# Exploring a minibinder against a DUF600 family protein

The target is a DUF600 family protein from Actinosynnema.

Target sequence: MAKRQKLNPLQQREILDEVTGMVLDALPQDWDYLELQHHQVGNHLSLAVGLRVAGGGGREWNPSDQIWYLFQDLRSGMYSEGQGTWFSLLYRLERPGRCSVSYEWEQEPAFSAAPPPDEIDLELRRFPRDPEYVPDWFRVRSSA

Starting binder: SKFKIFEDKDGNLWVYDVDTGKLYKLPPEIAGSLILIETDRDGNSIIEVWDKDTRKFVPIKLEQ

Predicted structure:
Amino acid sequence: MAKRQKLNPLQQREILDEVTGMVLDALPQDWDYLELQHHQVGNHLSLAVGLRVAGGGGREWNPSDQIWYLFQDLRSGMYSEGQGTWFSLLYRLERPGRCSVSYEWEQEPAFSAAPPPDEIDLELRRFPRDPEYVPDWFRVRSSA
Amino acid sequence: SKFKIFEDKDGNLWVYDVDTGKLYKLPPEIAGSLILIETDRDGNSIIEVWDKDTRKFVPIKLEQ
């Protein structure tokens, strides 16, 4: 059974603290902009990383795998009874000092490959949604 | 409340409360810090500042 421990706002912040500390420890000194994207339905994941350095050039960079596990913990902990959890998390850092975290609860994620219907079913079993919270694209994917 | 952050020509940081139209200037000691804006599902925002010593985001109180 998936972990279902609801996280209060302080506990959610503690996860973001840990992520931010790990990111700041690992970023190259000339970082200018970082974007982490976590897209998930069921066990279907699409993860994206974008790092830009001084001078505007992109650079290949990967966070510790622990960060993605922390995002999964956050996703489970943010489940709201009958309303599901978010499908996409966008974590951004901008120099000199902006961090933003945004969540998408409704729009279809920008998956690299479409989720199989079984993952839609799994999502609804783990994080149930009342009918008014079930997105239209769930019906499209399940009838594929 | 919903907040937006912007920088003026002198490098000062401002927080605009979209719901009230009020504008808050961030103190210089906070303006140079890493600032988090987190918005919940209902559109309410909080603003926090990274504390390097404790390695935590700490809420701030906006003052005019």
């Amino acid at each position: 059974m998936a972990k279902r421990q609801k996280l209060n706002p302080l506990q959610q912040r503690e996860i973001l603290d840990e992520v931010t500390g790990m990111v700041l420890d690992a970023l190259p000194q000339d970082w200018d902009y970082l974007e982490l994207q976590h897209h998930q339905v069921g066990n279907h994941l699409s993860l994206a990383v974008g790092l830009r350095v001084a001078g505007g050039g992109g650079r290949e960079w990967n966070p510790s795998d622990q960060i993605w596990y922390l995002f999964q913990d956050l996703r489970s902990g943010m489940y709201s009874e009958g309303q599901g959890t978010w499908f996409s998390l966008l974590y951004r850092l901008e120099r000199p000092g902006r961090c933003s975290v945004s969540y998408e609860w409704e729009q279809e994620p920008a998956f690299s490959a479409a989720p199989p219907p079984d993952e839609i079913d799994l999502e609804l079993r783990r994080f149930p949604r009342d009918p008014e919270y079930v997105p239209d694209w769930f019906r499209v994917r399940s009838s594929a | 409340s919903k907040f937006k952050i912007f920088e003026d020509k002198d490098g000062n940081l401002w927080v605009y409360d979209v719901d009230t139209g009020k504008l808050y200037k961030l103190p210089p000691e906070i303006a140079g810090s890493l600032i988090l804006i987190e918005t919940d599902r209902d559109g309410n925002s909080i603003i926090e500042v990274w504390d390097k010593d404790t390695r935590k985001f700490v809420p701030i109180k906006l003052e005019q």

All structures and binding outcomes here are computed predictions, not laboratory measurements.

## L to R at position 13, L to V at 36, E to Y at 48, R to H at 55

How does the starting binder respond to these four strand mutations?

Prediction: Computed binding drops sharply. Originally, binder E48 and R55 form salt bridges with target R13 and D25, while binder L13 and L36 rest against target R98 and C99. The mutant cannot be placed reliably. Removing both bridging charges may contribute, but no mutation can be singled out.

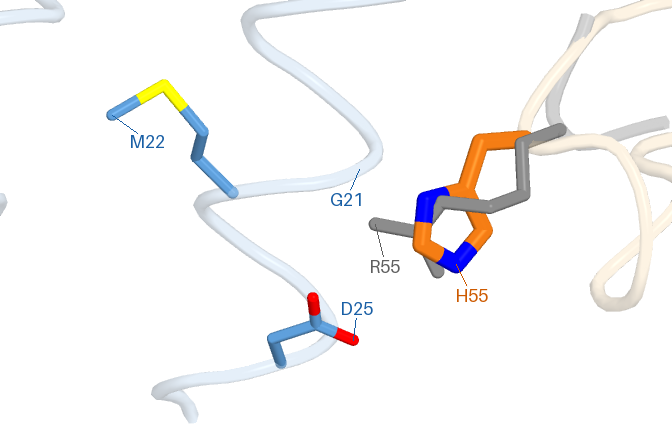
R to H at position 55 near target G21, M22 and D25, with the old side chain gray, the new one orange and target residues blue. Here and below, any dashes link polar atoms that lie close in one sampled model; the text goes by what most predictions agree on, which may be fewer bonds.

## K to Y at position 56

What happens when tyrosine replaces this lysine?

Prediction: The mutation is expected to reduce affinity. Either side chain lies against target D17, but binder E48 now stops packing against target R13. A positive charge probably suits the acidic D17 better than a neutral ring does.

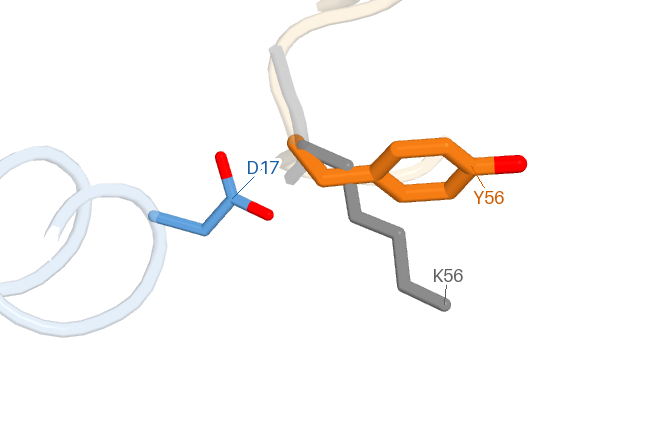
K to Y at position 56, beside target D17.

## R to W at position 41, K to Y at 56

What if that tyrosine comes with a loop tryptophan?

Prediction: This mutant is predicted to bind far worse than the starting design, still the current lead. Binder R41 hydrogen-bonds to target Q83 and leans on target W105, whereas the mutant has no dependable bound arrangement. Tyrosine alone costs less, suggesting that tryptophan adds harm, perhaps because it lacks arginine's flexible, polar reach.

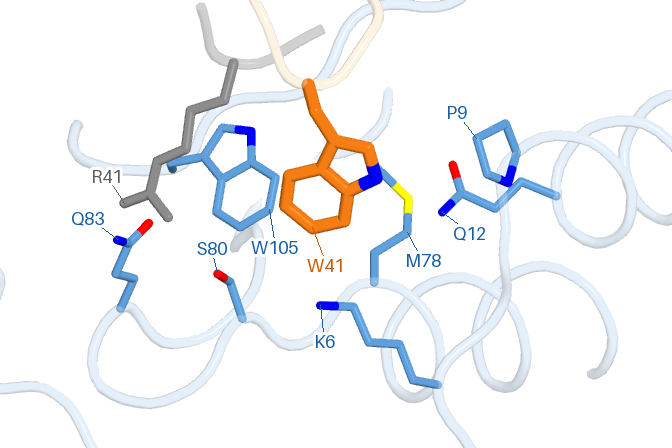
R to W at position 41, overlaid on the earlier pose near target Q12, Q83 and W105.

## I to V at position 37

Does trimming one carbon from this strand residue matter?

Prediction: Computed binding is essentially unchanged, and the mutation is not kept. Binder V37 retains the backbone hydrogen bond to target C99 and adds one to target V101. These bonds use the main chain, which may explain why a similar side chain makes little difference.

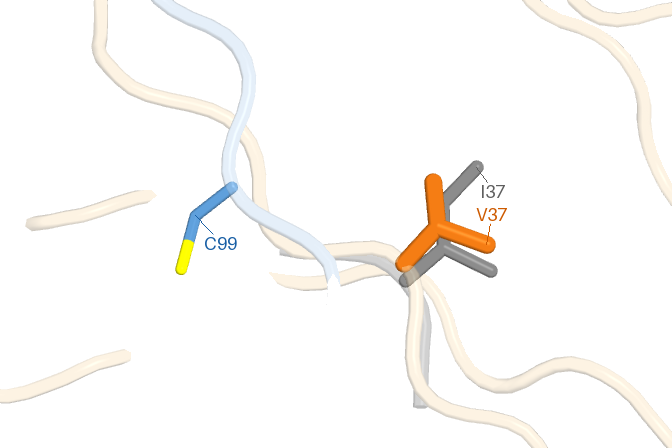
I to V at position 37, next to target C99.

## S to A at position 33, L to F at 36, R to M at 41, F to L at 57

How do four nonpolar replacements fare together?

Prediction: They are predicted to weaken binding greatly and are set aside. Methionine cannot reproduce binder R41's side-chain hydrogen bonds to target Q83, and leucine offers less surface than binder F57, which covers target R13, D17, T20 and C99. Without a trustworthy pose, both explanations remain guesses.

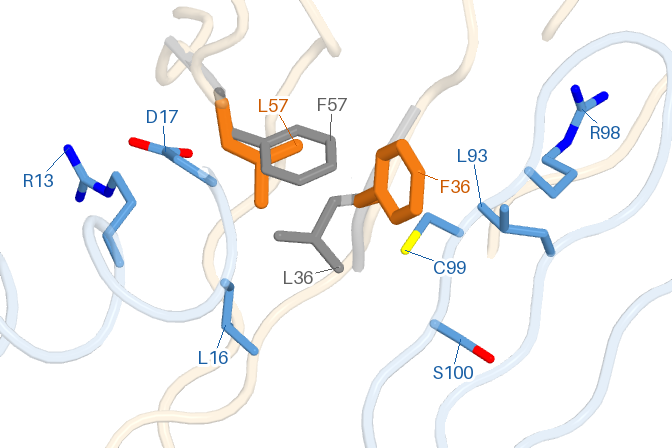
L to F at position 36 and F to L at 57, overlaid on the earlier pose near target R13, L16, D17 and C99.

## I to Y at position 5, S to L at 33, L to Q at 34, F to L at 57

What follows when two loop neighbors change along with two strand residues?

Prediction: Affinity is expected to fall steeply, so the current lead stands. Binder I5 and S33 only graze the target, but L34 nestles among target L93, G97, R98 and C99. Polar glutamine may suit that patch poorly, and the ring at binder position 57 is also gone. The mutant's placement is too uncertain to check either idea.

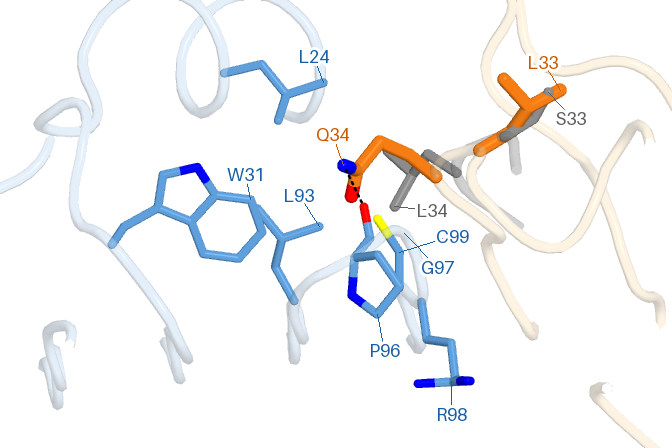
L to Q at position 34 and S to L at 33, near target L93, G97, R98 and C99.

## I to W at position 35, R to H at 55

What do rings at these two positions do?

Prediction: The pair is computed to be unfavorable and is dropped. Binder W35 keeps the backbone bonds to target G97 and C99 and adds packing on target P96, G97 and R98. However, the binder shifts, and its L13 and L34 lose their packing on target R98. Binder H55 merely brushes target D17, giving up arginine's bonds to target G21 and D25. These losses plausibly outweigh the new packing.

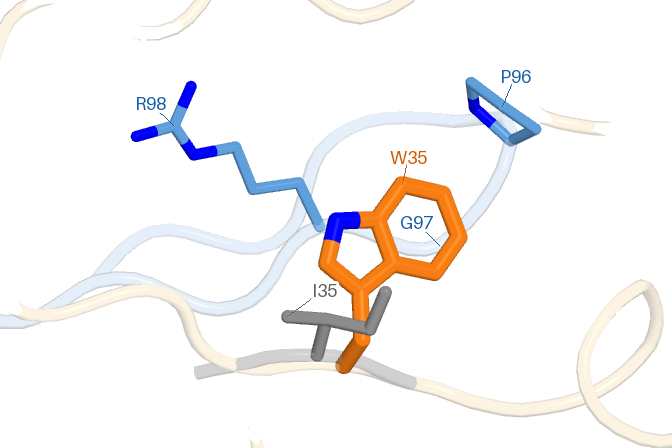
I to W at position 35, beside target P96, G97 and R98.

## I to L at position 35, P to V at 59

Does the binder notice two modest hydrophobic swaps?

Prediction: Computed binding goes down, and neither is kept. Binder L35 preserves the backbone bonds, while V59 loses proline's faint touch on target R13. Elsewhere some contacts appear, but binder L13 leaves target R98, and hydrogen bonds to target Y103 and the Q83 backbone disappear. The local contacts do not explain these distant changes.

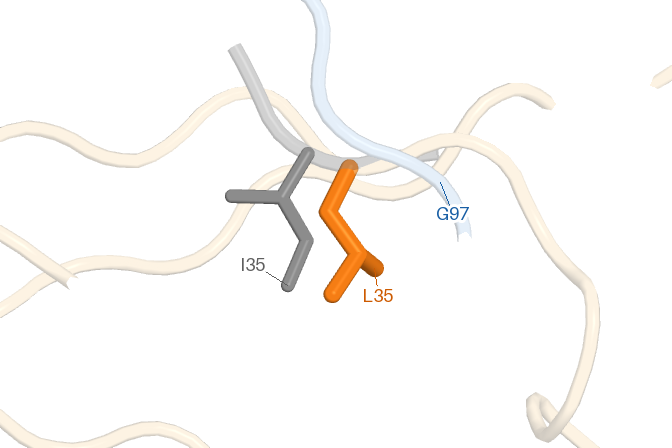
I to L at position 35, next to target G97.

## L to F at position 36, K to R at 56

What comes of enlarging two side chains without changing their charge?

Prediction: The mutant is predicted to bind worse than the current lead. Binder F36 reaches beyond target C99 to L16 and V101, and binder R56 stays against target D17. Yet binder L13, E38 and F57 each lose an interaction. The bulkier ring may unsettle the fit, though its effect is not isolated.

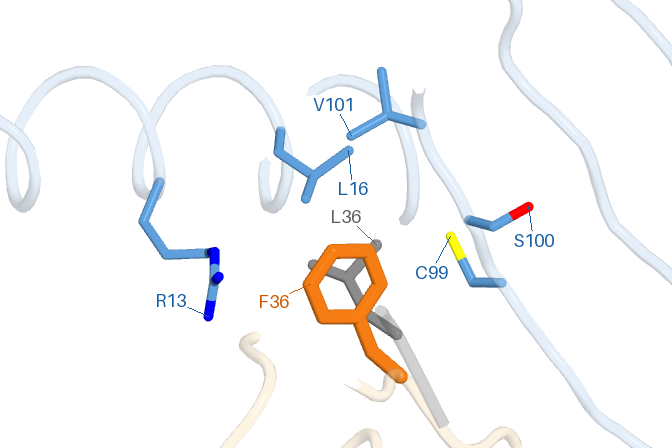
L to F at position 36, among target L16, C99 and V101.

## L to V at position 36, F to N at 57

And if two side chains shrink, one becoming polar?

Prediction: This is expected to reduce affinity, leaving the starting design in front. Binder V36 still meets target C99. Binder N57 hydrogen-bonds to target D17 but loses all of phenylalanine's packing, and binder E48 and K56 lose packing too. The added polar bond apparently cannot replace a broad aromatic surface.

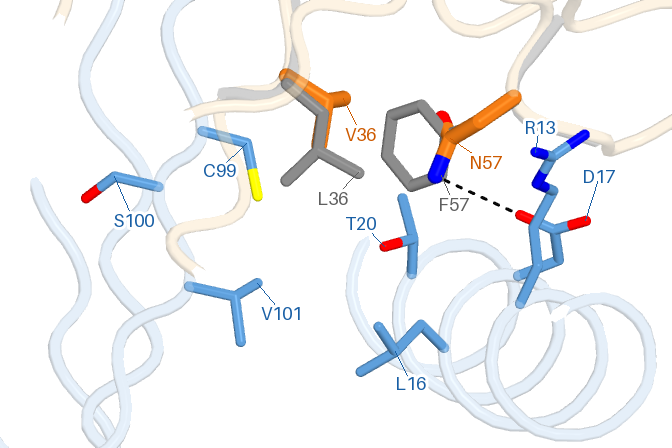
F to N at position 57 and L to V at 36, near target R13, D17, T20 and C99.

## K to E at position 4

Does reversing a charge on the first strand have any effect?

Prediction: Computed binding goes up, and this mutant becomes the current lead. Neither residue touches the target steadily, and binder F57 even loses its packing on target R13. The contacts do not explain the gain; longer-range electrostatics or an effect on the binder's own fold might.

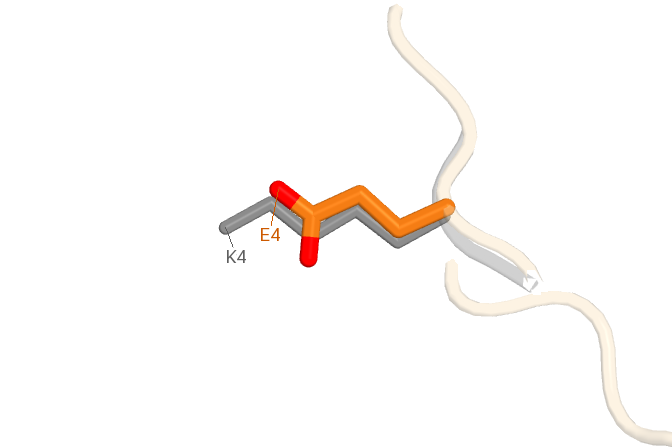
K to E at position 4, with no target residue close enough to draw.

## I to F at position 5, L to H at 34, E to D at 38, D to G at 40

With E4 carried forward, how does this combination do?

Prediction: It is computed to be highly unfavorable and is discarded. In the current lead, binder I5 touches target R98, L34 sits by target L93, and E38 bonds to target Y103. No convincing complex emerges for the mutant. A polar residue at position 34 is again a suspect, though glycine could also loosen the binder's strand.

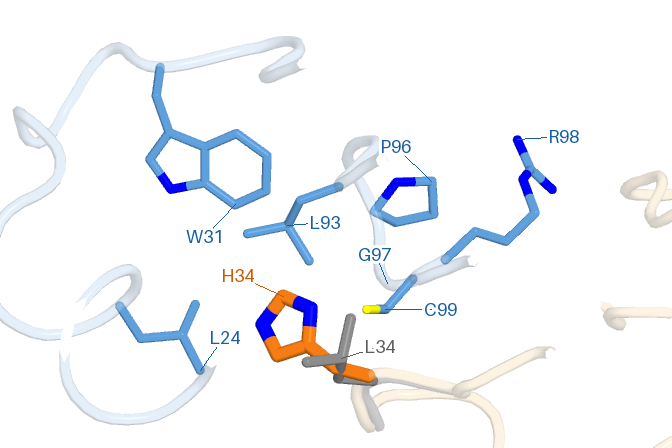
L to H at position 34, near target L24, L93, G97 and R98.

## I to E at position 5, F to A at 57

What if two hydrophobic residues become glutamate and alanine?

Prediction: The mutant is predicted to bind much worse, so the current lead is unchanged. Binder I5 had rested on target R98, and F57 on target T20 and C99. The new contacts cannot be read reliably, but the result fits a need for a large side chain at position 57.

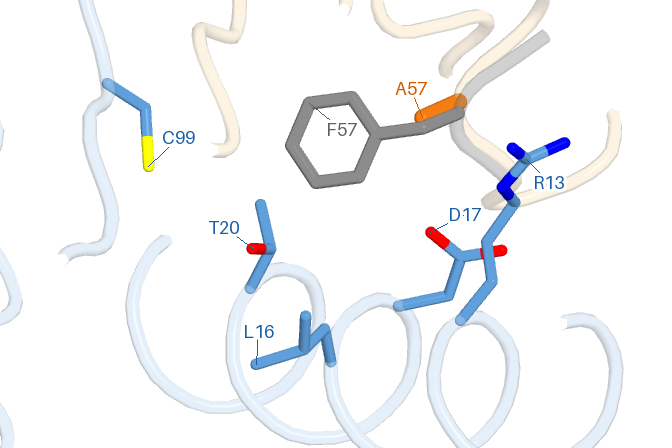
F to A at position 57, near target D17, T20 and C99.

## I to T at position 37, F to W at 57

How does a small polar residue combine with a larger ring?

Prediction: The pair is predicted to strengthen binding, and both mutations join the current lead. Binder T37 keeps the backbone bonds to target C99 and V101. Binder W57 extends the packing from target T20 and C99 to R13, L16 and D17, and hydrogen-bonds to T20. Tryptophan's broad ring and NH donor probably account for the gain, although it is not tested alone.

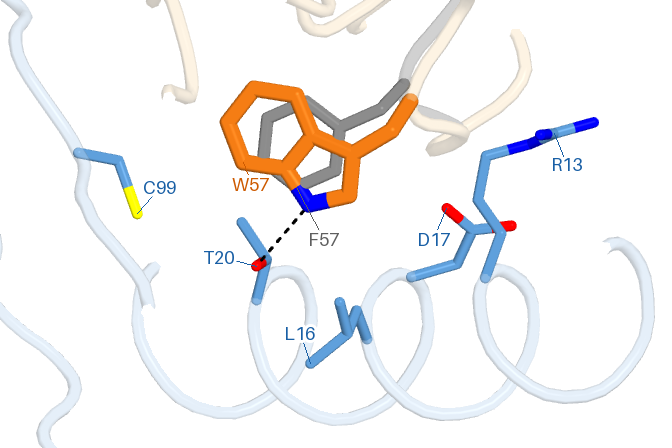
F to W at position 57, among target R13, L16, D17, T20 and C99.

## I to V at position 5, L to V at 13, S to K at 33, E to V at 38

Where do three valines and a lysine take the design?

Prediction: Together they are expected to enhance affinity, and all are carried forward. Binder V13 still packs against target R98, while positions 5 and 33 remain marginal contacts. Binder V38 gives up glutamate's hydrogen bond to target Y103 and only skims target L16, V101 and Y103. Removing a charge from these largely nonpolar surroundings may help, but the contacts offer no clear cause.

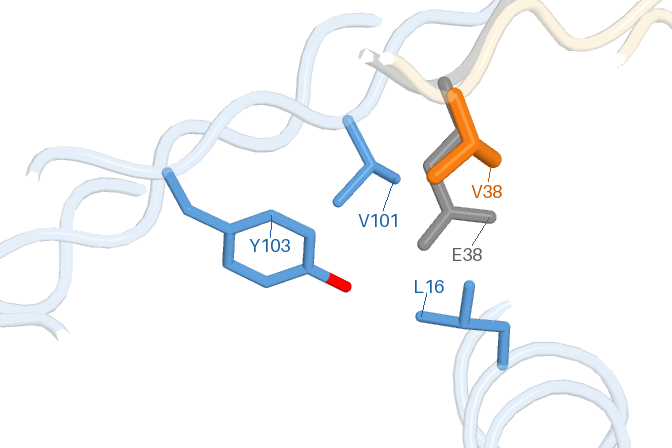
E to V at position 38, near target L16, V101 and Y103.

## V to W at position 13, L to T at 34, W to R at 50, W to D at 57

What happens when two tryptophans become charged alongside two other swaps?

Prediction: Computed binding falls dramatically, and the current lead stays. Binder W50 had lain along target D17, T20, G21 and L24, sharing a helix with binder W57. Replacing both rings and L34 probably strips away much of the hydrophobic interface, though the mutant's position cannot be established.

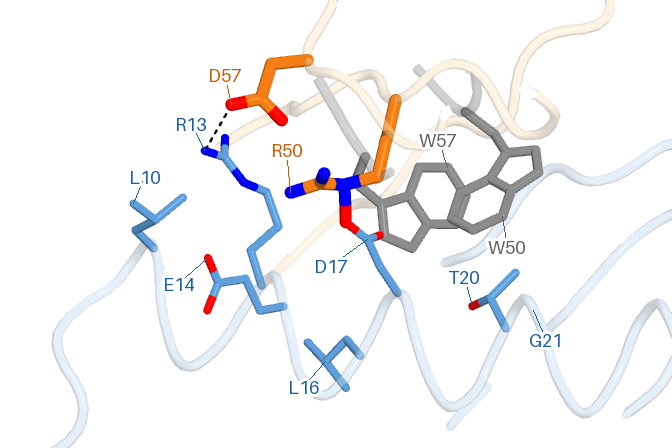
W to R at position 50 and W to D at 57, near target R13, D17, T20 and G21.

## What the predictions favor

The best design combines K to E at position 4, I to V at 5, L to V at 13, S to K at 33, I to T at 37, E to V at 38 and F to W at 57. It is predicted to bind far better than the start, with a confidently modelled interface.

Final binder: SKFEVFEDKDGNVWVYDVDTGKLYKLPPEIAGKLILTVTDRDGNSIIEVWDKDTRKWVPIKLEQ

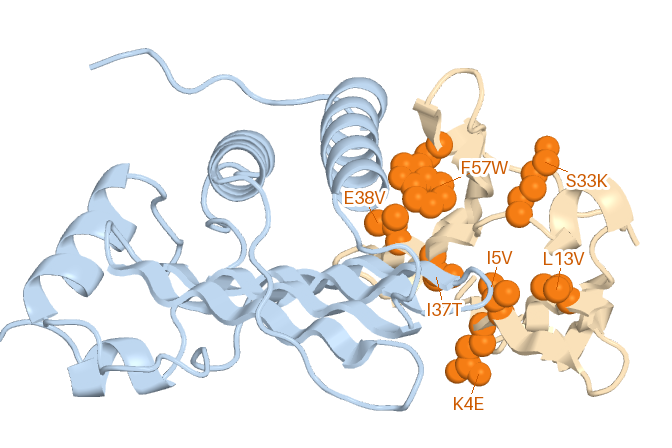
The final complex, with the target pale blue, the binder pale orange and side chains that differ from the start as orange spheres.

The predictions favor a binder strand that pairs with the backbone of target G97, C99 and V101 through positions 35 and 37. Position 37 accepts isoleucine, valine or threonine, while I35 and L36 are never improved upon. Nearby, hydrophobic binder L34 covers target L24 and L93, and a modest aliphatic residue at position 13 rests on target R98.

Against the target helix from R13 to L24, they favor large aromatics at binder positions 50 and 57, especially a tryptophan that bonds to target T20. Around these, binder E48, R55 and K56 complement the charges of target R13, D25 and D17, binder E7 pairs with target R98, and binder R41 reaches target Q83 and W105. Glutamate is preferred to lysine at binder position 4, and the hydrogen bond from position 38 appears dispensable.

The predictions discourage smaller residues at binder position 57, polar ones at 34, tyrosine at 56, and loss of the arginines at 41 and 55. Most of these warnings come from combined mutations, so they are inferences about each position.